User: The target is Orphan protein: MNTHESAELMLETGLFYTATTLARTFRESPEKGQRVIKNILANARYTVLVDHSPVKKYKVTAIDGRTMTIDQLQRKAILIKRPCFIGAQQV

The starting binder is a nanobody, numbered sequentially along its chain: QVQLQESGGGLVQAGGSLRLSCAASGSIASIILATWYRQAPGKQREWVATMNRNGIINYASSVEGRFTLSRDNAKNTVYLQMNSLKPEDTAVYYCNLEDTDRDYWGQGTQVTVSS

A model of the two together, with the target as the first chain:
Amino acid sequence: MNTHESAELMLETGLFYTATTLARTFRESPEKGQRVIKNILANARYTVLVDHSPVKKYKVTAIDGRTMTIDQLQRKAILIKRPCFIGAQQV
Amino acid sequence: QVQLQESGGGLVQAGGSLRLSCAASGSIASIILATWYRQAPGKQREWVATMNRNGIINYASSVEGRFTLSRDNAKNTVYLQMNSLKPEDTAVYYCNLEDTDRDYWGQGTQVTVSS
């Protein structure tokens, strides 16, 4: 797991993670999870919501201002190029 | 080594206000999280509010709308403005600052809210 890869996953799922649950997702040690979390928090490109109820956990809500992953945006861009209005069919 | 000193606590009547300060002995420019906790006698330490490096703040539901967290990097200080205080807010308030390597803790400041 690297910092950016982890942040993109967190943005994609929209879930709160502890250091342990993030590490488990990548089959890494909790210590690696904590290091990655601190690196995400240290880099201003990542928008992070921190909550402590009942335990300290983190949610990535944006990366460089976008609230969707690049994969999600690319999928939406394909749909937008073929207009998709209420009642319209994609081709 | 950064040391933290909380101040601004005291005795206040319900409905009153206090402003807590957390002054650091060194630069806080590298701080990635600033957190206030509180601990009432006989209870576990309770989270109050956290600000991340982006300035995004999250509050415990028990204080949301009444407390405001802020920071002043030029003064190396973090503030907790507490309005509409209730007897349930009575506790020792602790400041915690984190950078990528270390956590820093103050010794705490007592807040007492009388009815």

Model: The structures and binding effects here are all computed predictions, not measurements.

User: Binder Asn58 rests against target Leu49 and hydrogen-bonds to Asp51 and the Val50 backbone. Is Asn58→Asp expected to increase affinity?

Model: No; a decrease is expected, and the mutant has no reliable bound position. Aspartate cannot donate the amide's hydrogen bonds, and its charge probably repels target Asp51.

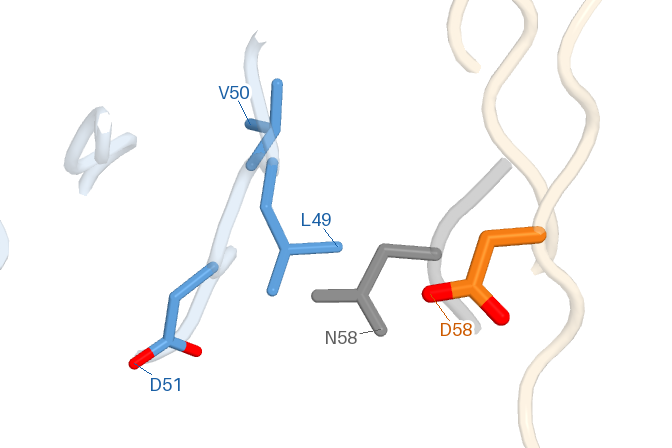
Asn58→Asp near target Leu49, Val50 and Asp51, with the old side chain gray, the new one orange and target residues blue. In every panel, a dashed line is a polar contact in that particular model; the text goes by what most predictions agree on, which may be fewer bonds.

User: Binder Asn54 hydrogen-bonds to the backbone of target Ala44. Is Asn54→Trp an upgrade?

Model: No, it's a large predicted downgrade, with no dependable binding geometry. Tryptophan's double ring may be too bulky beside this target loop.

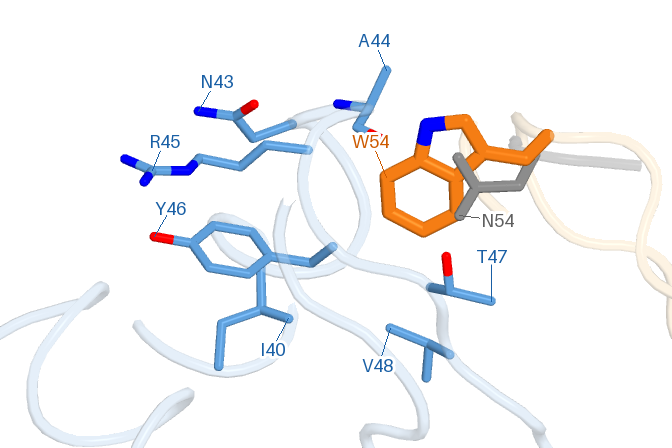
Asn54→Trp overlaid on the earlier design's pose, near target Asn43, Ala44 and Tyr46.

User: Binder Asp101 only grazes target Lys38. Say we make Asp101→Gln: gain, loss or no real change?

Model: No real change is predicted. Glutamine grazes the same lysine, suggesting the charge here matters little, while binder Ile56 loses contact with target Thr47. The starting design remains the current lead.

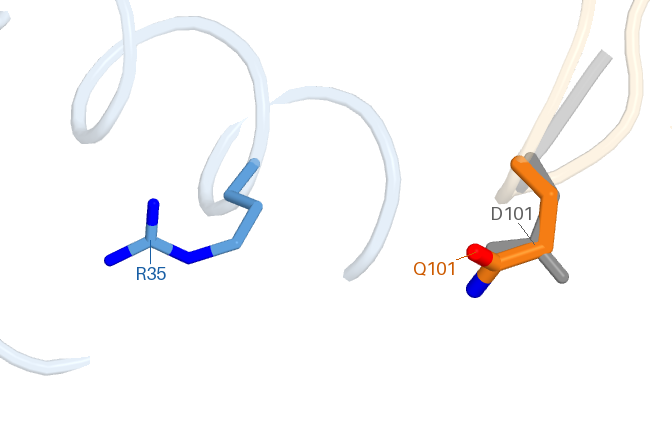
Asp101→Gln with target Arg35.

User: Binder Ile32 sits against Lys38, Leu41 and Ala42 on a target helix. Should Ile32→Tyr raise affinity?

Model: No; a large decrease is expected, and no convincing complex emerges. The space against the helix may be too tight for an aromatic ring.

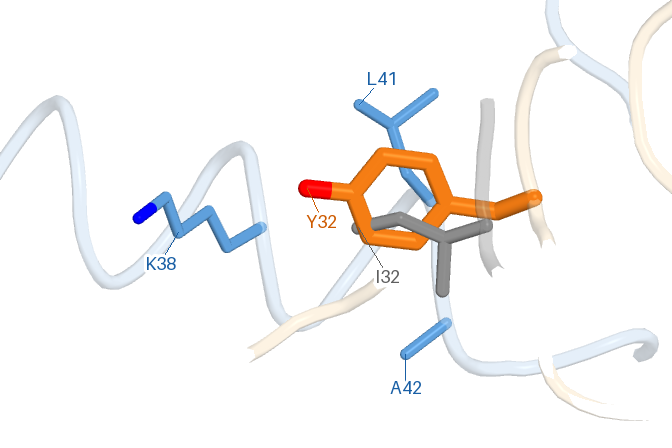
Ile32→Tyr with target Lys38, Leu41 and Ala42.

User: Binder Thr35 brushes target His52, and binder Asn52 hydrogen-bonds to the backbone of target Val48. Is Thr35→Ile plus Asn52→Val an upgrade?

Model: Yes, it's a predicted upgrade and becomes the current lead. Ile35 presses against target His52, and Val52 against target Leu41 and Val50. Added nonpolar contact plausibly explains it, though neither edit can be credited alone. Binder Tyr37 and Arg53 stop packing against target His52 and Ala42, respectively, and binder Asn54 loses its hydrogen bond.

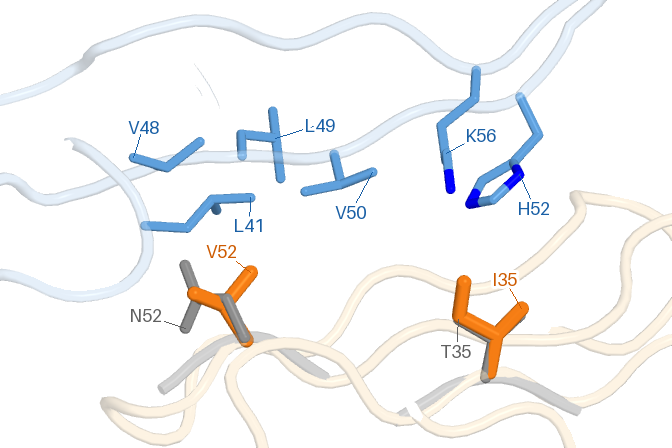
Thr35→Ile and Asn52→Val with target Leu41, Val48, Val50 and His52.

User: Binder Asn54 now only skims target Tyr46 and Thr47. With Asn54→Tyr, gain, loss or no real change?

Model: A predicted gain, and the edit carries forward. Tyrosine lies across target Ala42, Asn43 and Ala44, although binder Ile56 loses contact with target Thr47. A single ring may fit the helix end better than tryptophan's two, though that edit was made in a different background.

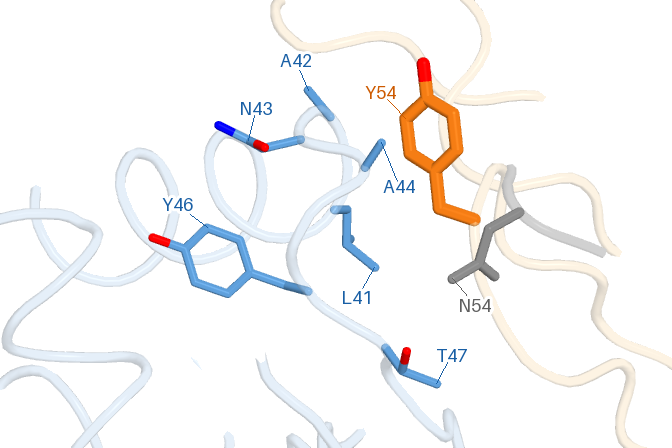
Asn54→Tyr with target Ala42, Asn43 and Ala44.

User: Binder Ile32 contacts target Lys38, Leu41 and Ala42; binder Ile56 meets target Leu49; binder Thr100 grazes target Lys38 and Ala42. Are Ile32→Leu, Ile56→His and Thr100→Lys together expected to increase affinity?

Model: Yes, an increase is expected, making this mutant the current lead. Leu32 keeps target Leu41 and Ala42, and Lys100 hydrogen-bonds to target Asn39. His56 lies against target Thr47 and Leu49 and hydrogen-bonds to Thr61. The backbones of binder His56 and Tyr54 both pair with that of target Val48, while target Lys38 gains a salt bridge with binder Glu98 and loses one with Asp103. Closer pairing along the target strand may be the reason, but the edits aren't separated.

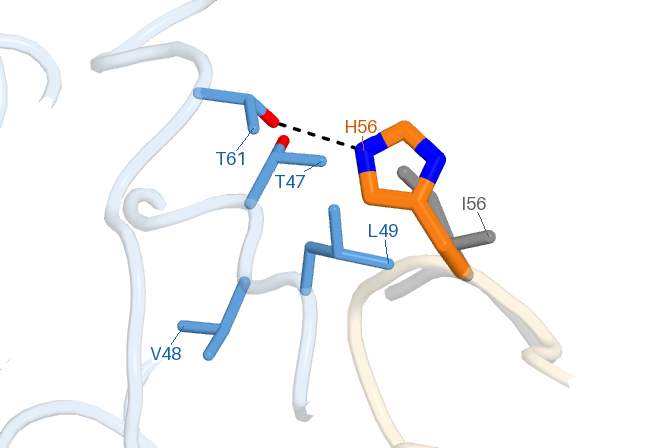
Ile56→His with target Thr47, Val48, Leu49 and Thr61.

User: Binder Leu33 leans on target Leu41, and binder Gly55 brushes target Thr47 and Val48. Is Leu33→Gly with Gly55→Ser an upgrade?

Model: No, it's a steep predicted downgrade, leaving the binder's placement uncertain. Removing leucine sacrifices a hydrophobic contact, and serine may strain a turn that needs glycine's flexibility. Either could be responsible.

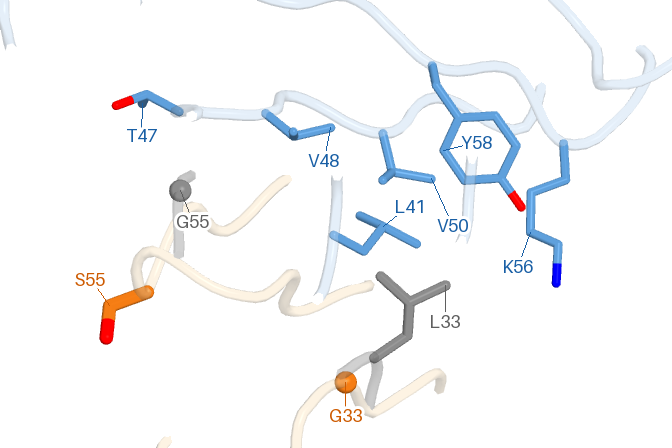
Leu33→Gly and Gly55→Ser overlaid on the earlier design's pose, near target Leu41, Thr47 and Val48.

User: Binder Ile28 and Ile57 make no lasting target contact, while Asp99 hydrogen-bonds through its backbone to target Lys38. Say we introduce Ile28→Leu, Ile57→Thr and Asp99→Thr: gain, loss or neither?

Model: No real change is predicted, so the edits aren't kept. Leu28 and Thr57 still lack stable contacts, and Thr99 retains the backbone bond, which probably needs no particular side chain. Binder Asp103 regains its salt bridge with target Lys38.

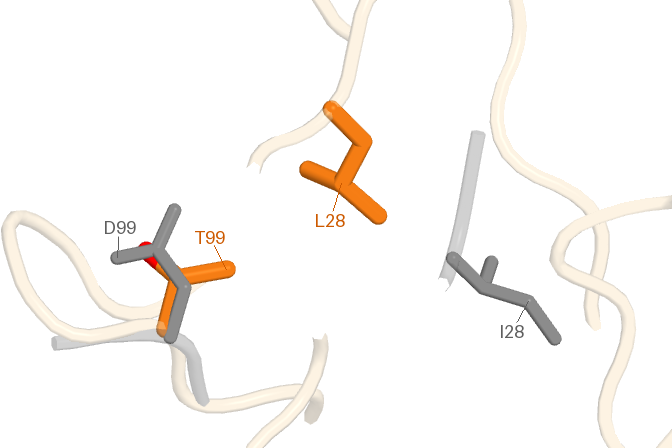
Asp99→Thr and Ile28→Leu, with no target residue close enough to draw.

User: Binder Ile35 contacts target His52, binder Tyr54 covers target Ala42 through Ala44, and binder His56 engages target Thr47 through Leu49, plus Thr61. Should Ile35→Thr, Tyr54→Asn and His56→Gln increase affinity?

Model: No; a large decrease is expected. Thr35 hardly reaches target His52. Asn54 contacts target Thr47 and bonds to the Tyr46 backbone, and Gln56 rests on target Thr47 and Val48. Binder Tyr37 and Arg53 gain hydrogen bonds to target His52 and Ala42, respectively, but these apparently cannot replace the lost packing and backbone pairing.

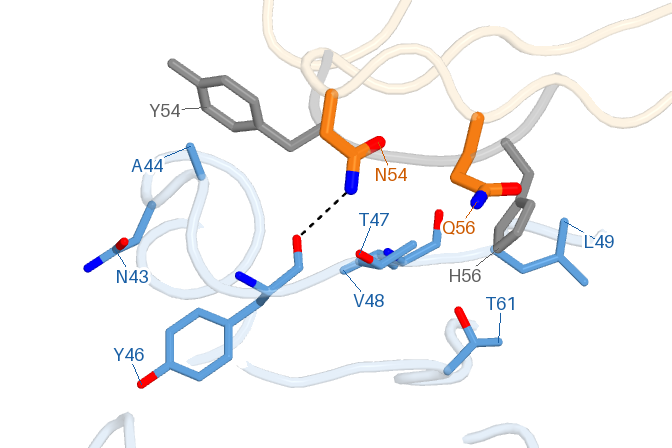
Tyr54→Asn and His56→Gln with target Tyr46, Thr47, Val48 and Thr61.

User: Binder Val52 touches target Val50, binder Tyr54 covers the helix end, and binder Asn58 meets target Leu49 and the Val50 backbone. Is combining Val52→Asn, Tyr54→Gly and Asn58→Asp an upgrade?

Model: No, it's a major predicted downgrade, without a trustworthy bound arrangement. Asn58→Asp is already unfavorable alone in the starting design, and stripping nonpolar surface probably adds to the cost.

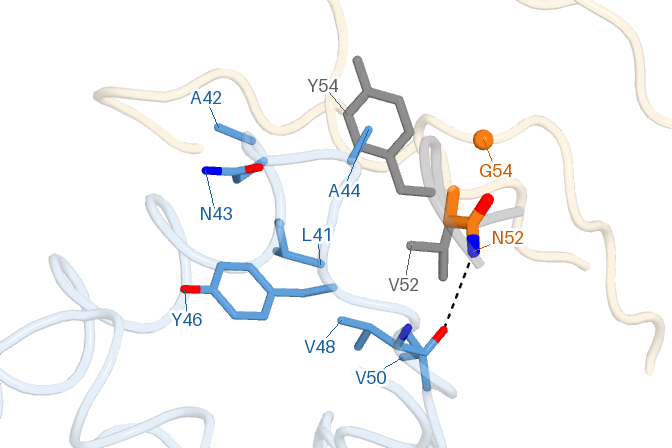
Tyr54→Gly and Val52→Asn with target Ala42, Asn43, Ala44 and Val50.

User: Binder Asp99 has that backbone bond to target Lys38. With Asp99→Thr alone, gain, loss or no real change?

Model: No real change is predicted, and the current lead stands. The backbone bond survives, and binder Asp103 again pairs with target Lys38, suggesting this salt bridge adds little overall.

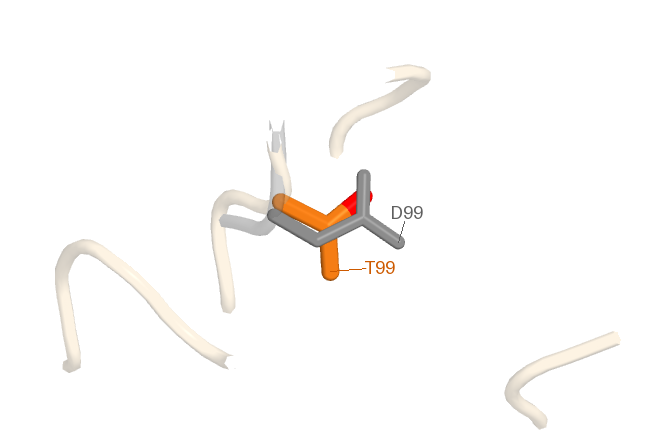
Asp99→Thr, with no target residue within drawing range.

User: Binder Leu32 contacts target Leu41 and Ala42; binder His56 engages target Thr47 through Leu49, plus Thr61; binder Lys100 bonds to target Asn39. Are Leu32→Asp, His56→Leu and Lys100→Tyr expected to increase affinity?

Model: No; a sharp decrease is expected. Asp32 keeps only target Ala42. Leu56 still touches target Thr47 and Leu49, but the Thr61 hydrogen bond and backbone pairing with Val48 disappear. Tyr100 bonds to and rests against target Asn39, and binder Asp103 regains its salt bridge. The likely costs are the lost pairing and a charge beside hydrophobic target Leu41.

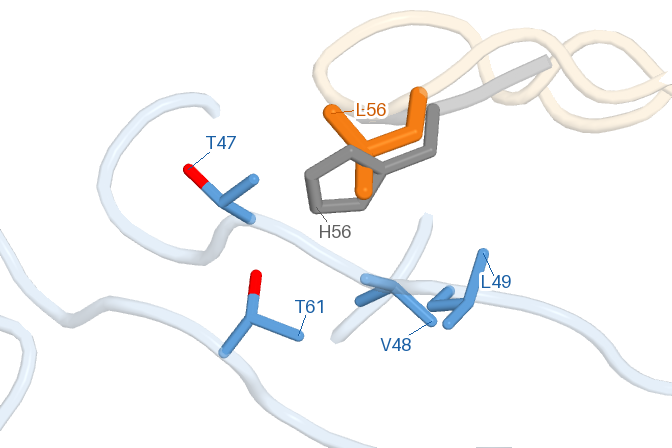
His56→Leu with target Thr47, Val48, Leu49 and Thr61.

User: Binder Arg102 has no consistent target contact. Is Arg102→Asp an upgrade over the current lead?

Model: No, it's a predicted sideways move and isn't kept. Aspartate finds no steady partner either, which probably explains why reversing the charge matters so little.

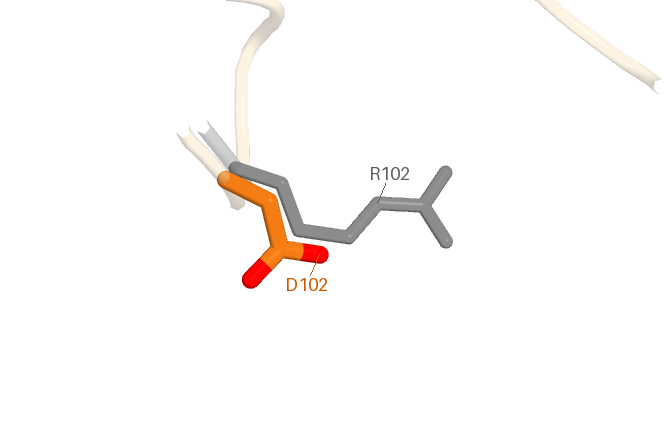
Arg102→Asp, with no target residue near enough to show.

User: Binder Tyr54 and His56 cover the target's helix end and strand, both pairing with target Val48. Say we make Tyr54→Ser and His56→Gln: gain, loss or no real change?

Model: A large predicted loss. Ser54 only skims target Ala44 and Tyr46, Gln56 retains just target Thr47, and binder Val52 shifts from target Val50 to Leu41. The backbone pairing vanishes, suggesting that one or both rings help position the binder loop.

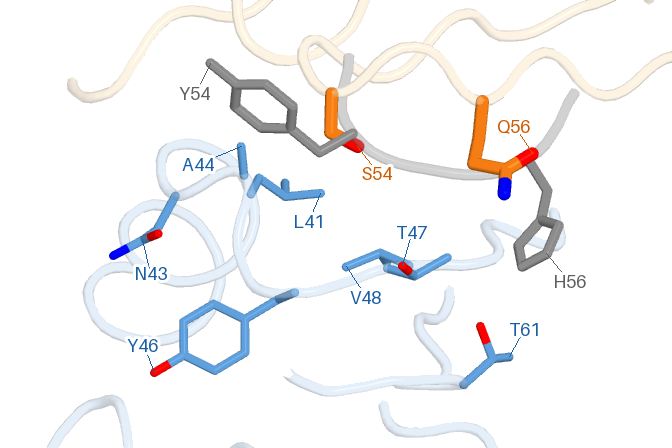
Tyr54→Ser and His56→Gln with target Ala44, Tyr46, Thr47 and Val48.

User: Binder Leu33 touches target Leu41, while binder Asn58 contacts target Leu49 and bonds to the Val50 backbone. Should Leu33→Gly with Asn58→Gln raise affinity?

Model: No; a large decrease is expected, with no well-defined complex. Both mutants containing Gly33 fare badly, hinting that leucine matters, though glutamine's extra length could also disrupt the hydrogen bond.

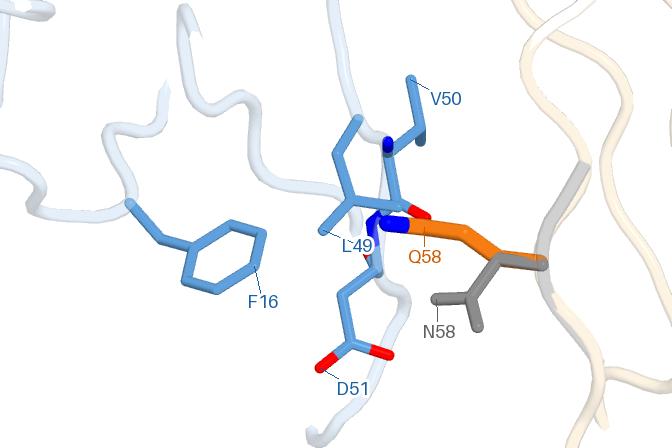
Asn58→Gln overlaid on the earlier design's pose, near target Phe16, Leu49, Val50 and Asp51.

User: Binder Ser30 makes no persistent target contact. Is Ser30→Gly an upgrade?

Model: No, it's a sideways move in the predictions. Glycine also lacks a stable contact, so this position probably contributes little.

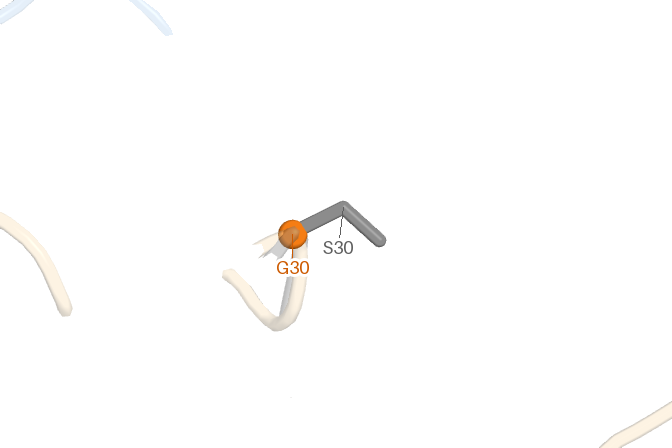
Ser30→Gly, with no target residue close enough to appear.

User: Which design comes out best?

Model: The current lead, predicted to bind far better than the start. It carries Ile32→Leu, Thr35→Ile, Asn52→Val, Asn54→Tyr, Ile56→His and Thr100→Lys.

Its sequence is: QVQLQESGGGLVQAGGSLRLSCAASGSIASILLAIWYRQAPGKQREWVATMVRYGHINYASSVEGRFTLSRDNAKNTVYLQMNSLKPEDTAVYYCNLEDKDRDYWGQGTQVTVSS

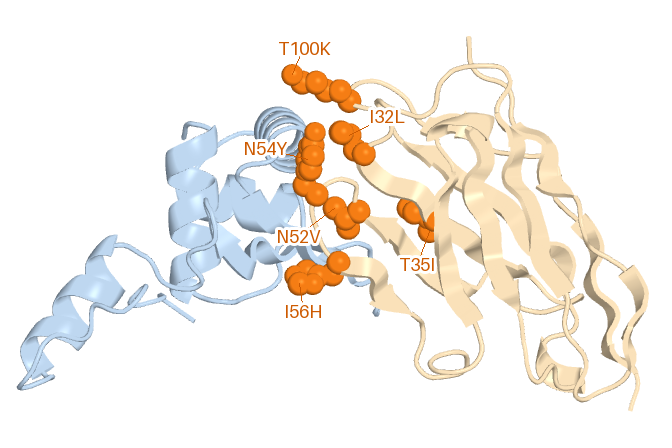
The final complex, with the target pale blue, the binder pale orange and side chains that differ from the start as orange spheres.

User: What does this target want from a binder?

Model: The predictions favor a CDR2 loop that pairs with the backbone of target Val48. On the binder, that loop has a small hydrophobic residue at 52, tyrosine at 54 over the helix end, histidine at 56 for both packing and hydrogen bonding, and asparagine at 58. Among the retained edits, only tyrosine's benefit is isolated.

They also favor aliphatic side chains at binder 32 and 33 against target Leu41, and at 35 against target His52, which binder Trp47 and Thr50 also engage. CDR3 supplies polar contacts: binder Glu98 forms salt bridges with target Lys38 and Lys56, and binder Lys100 bonds to target Asn39.

Binder positions 28, 30, 57, 99, 101 and 102 tolerate the edits tried. The predictions argue against tyrosine at 32, tryptophan at 54 and aspartate at 58. From combined edits, they also discourage aspartate at 32, glycine at 33 and giving up the rings at 54 and 56.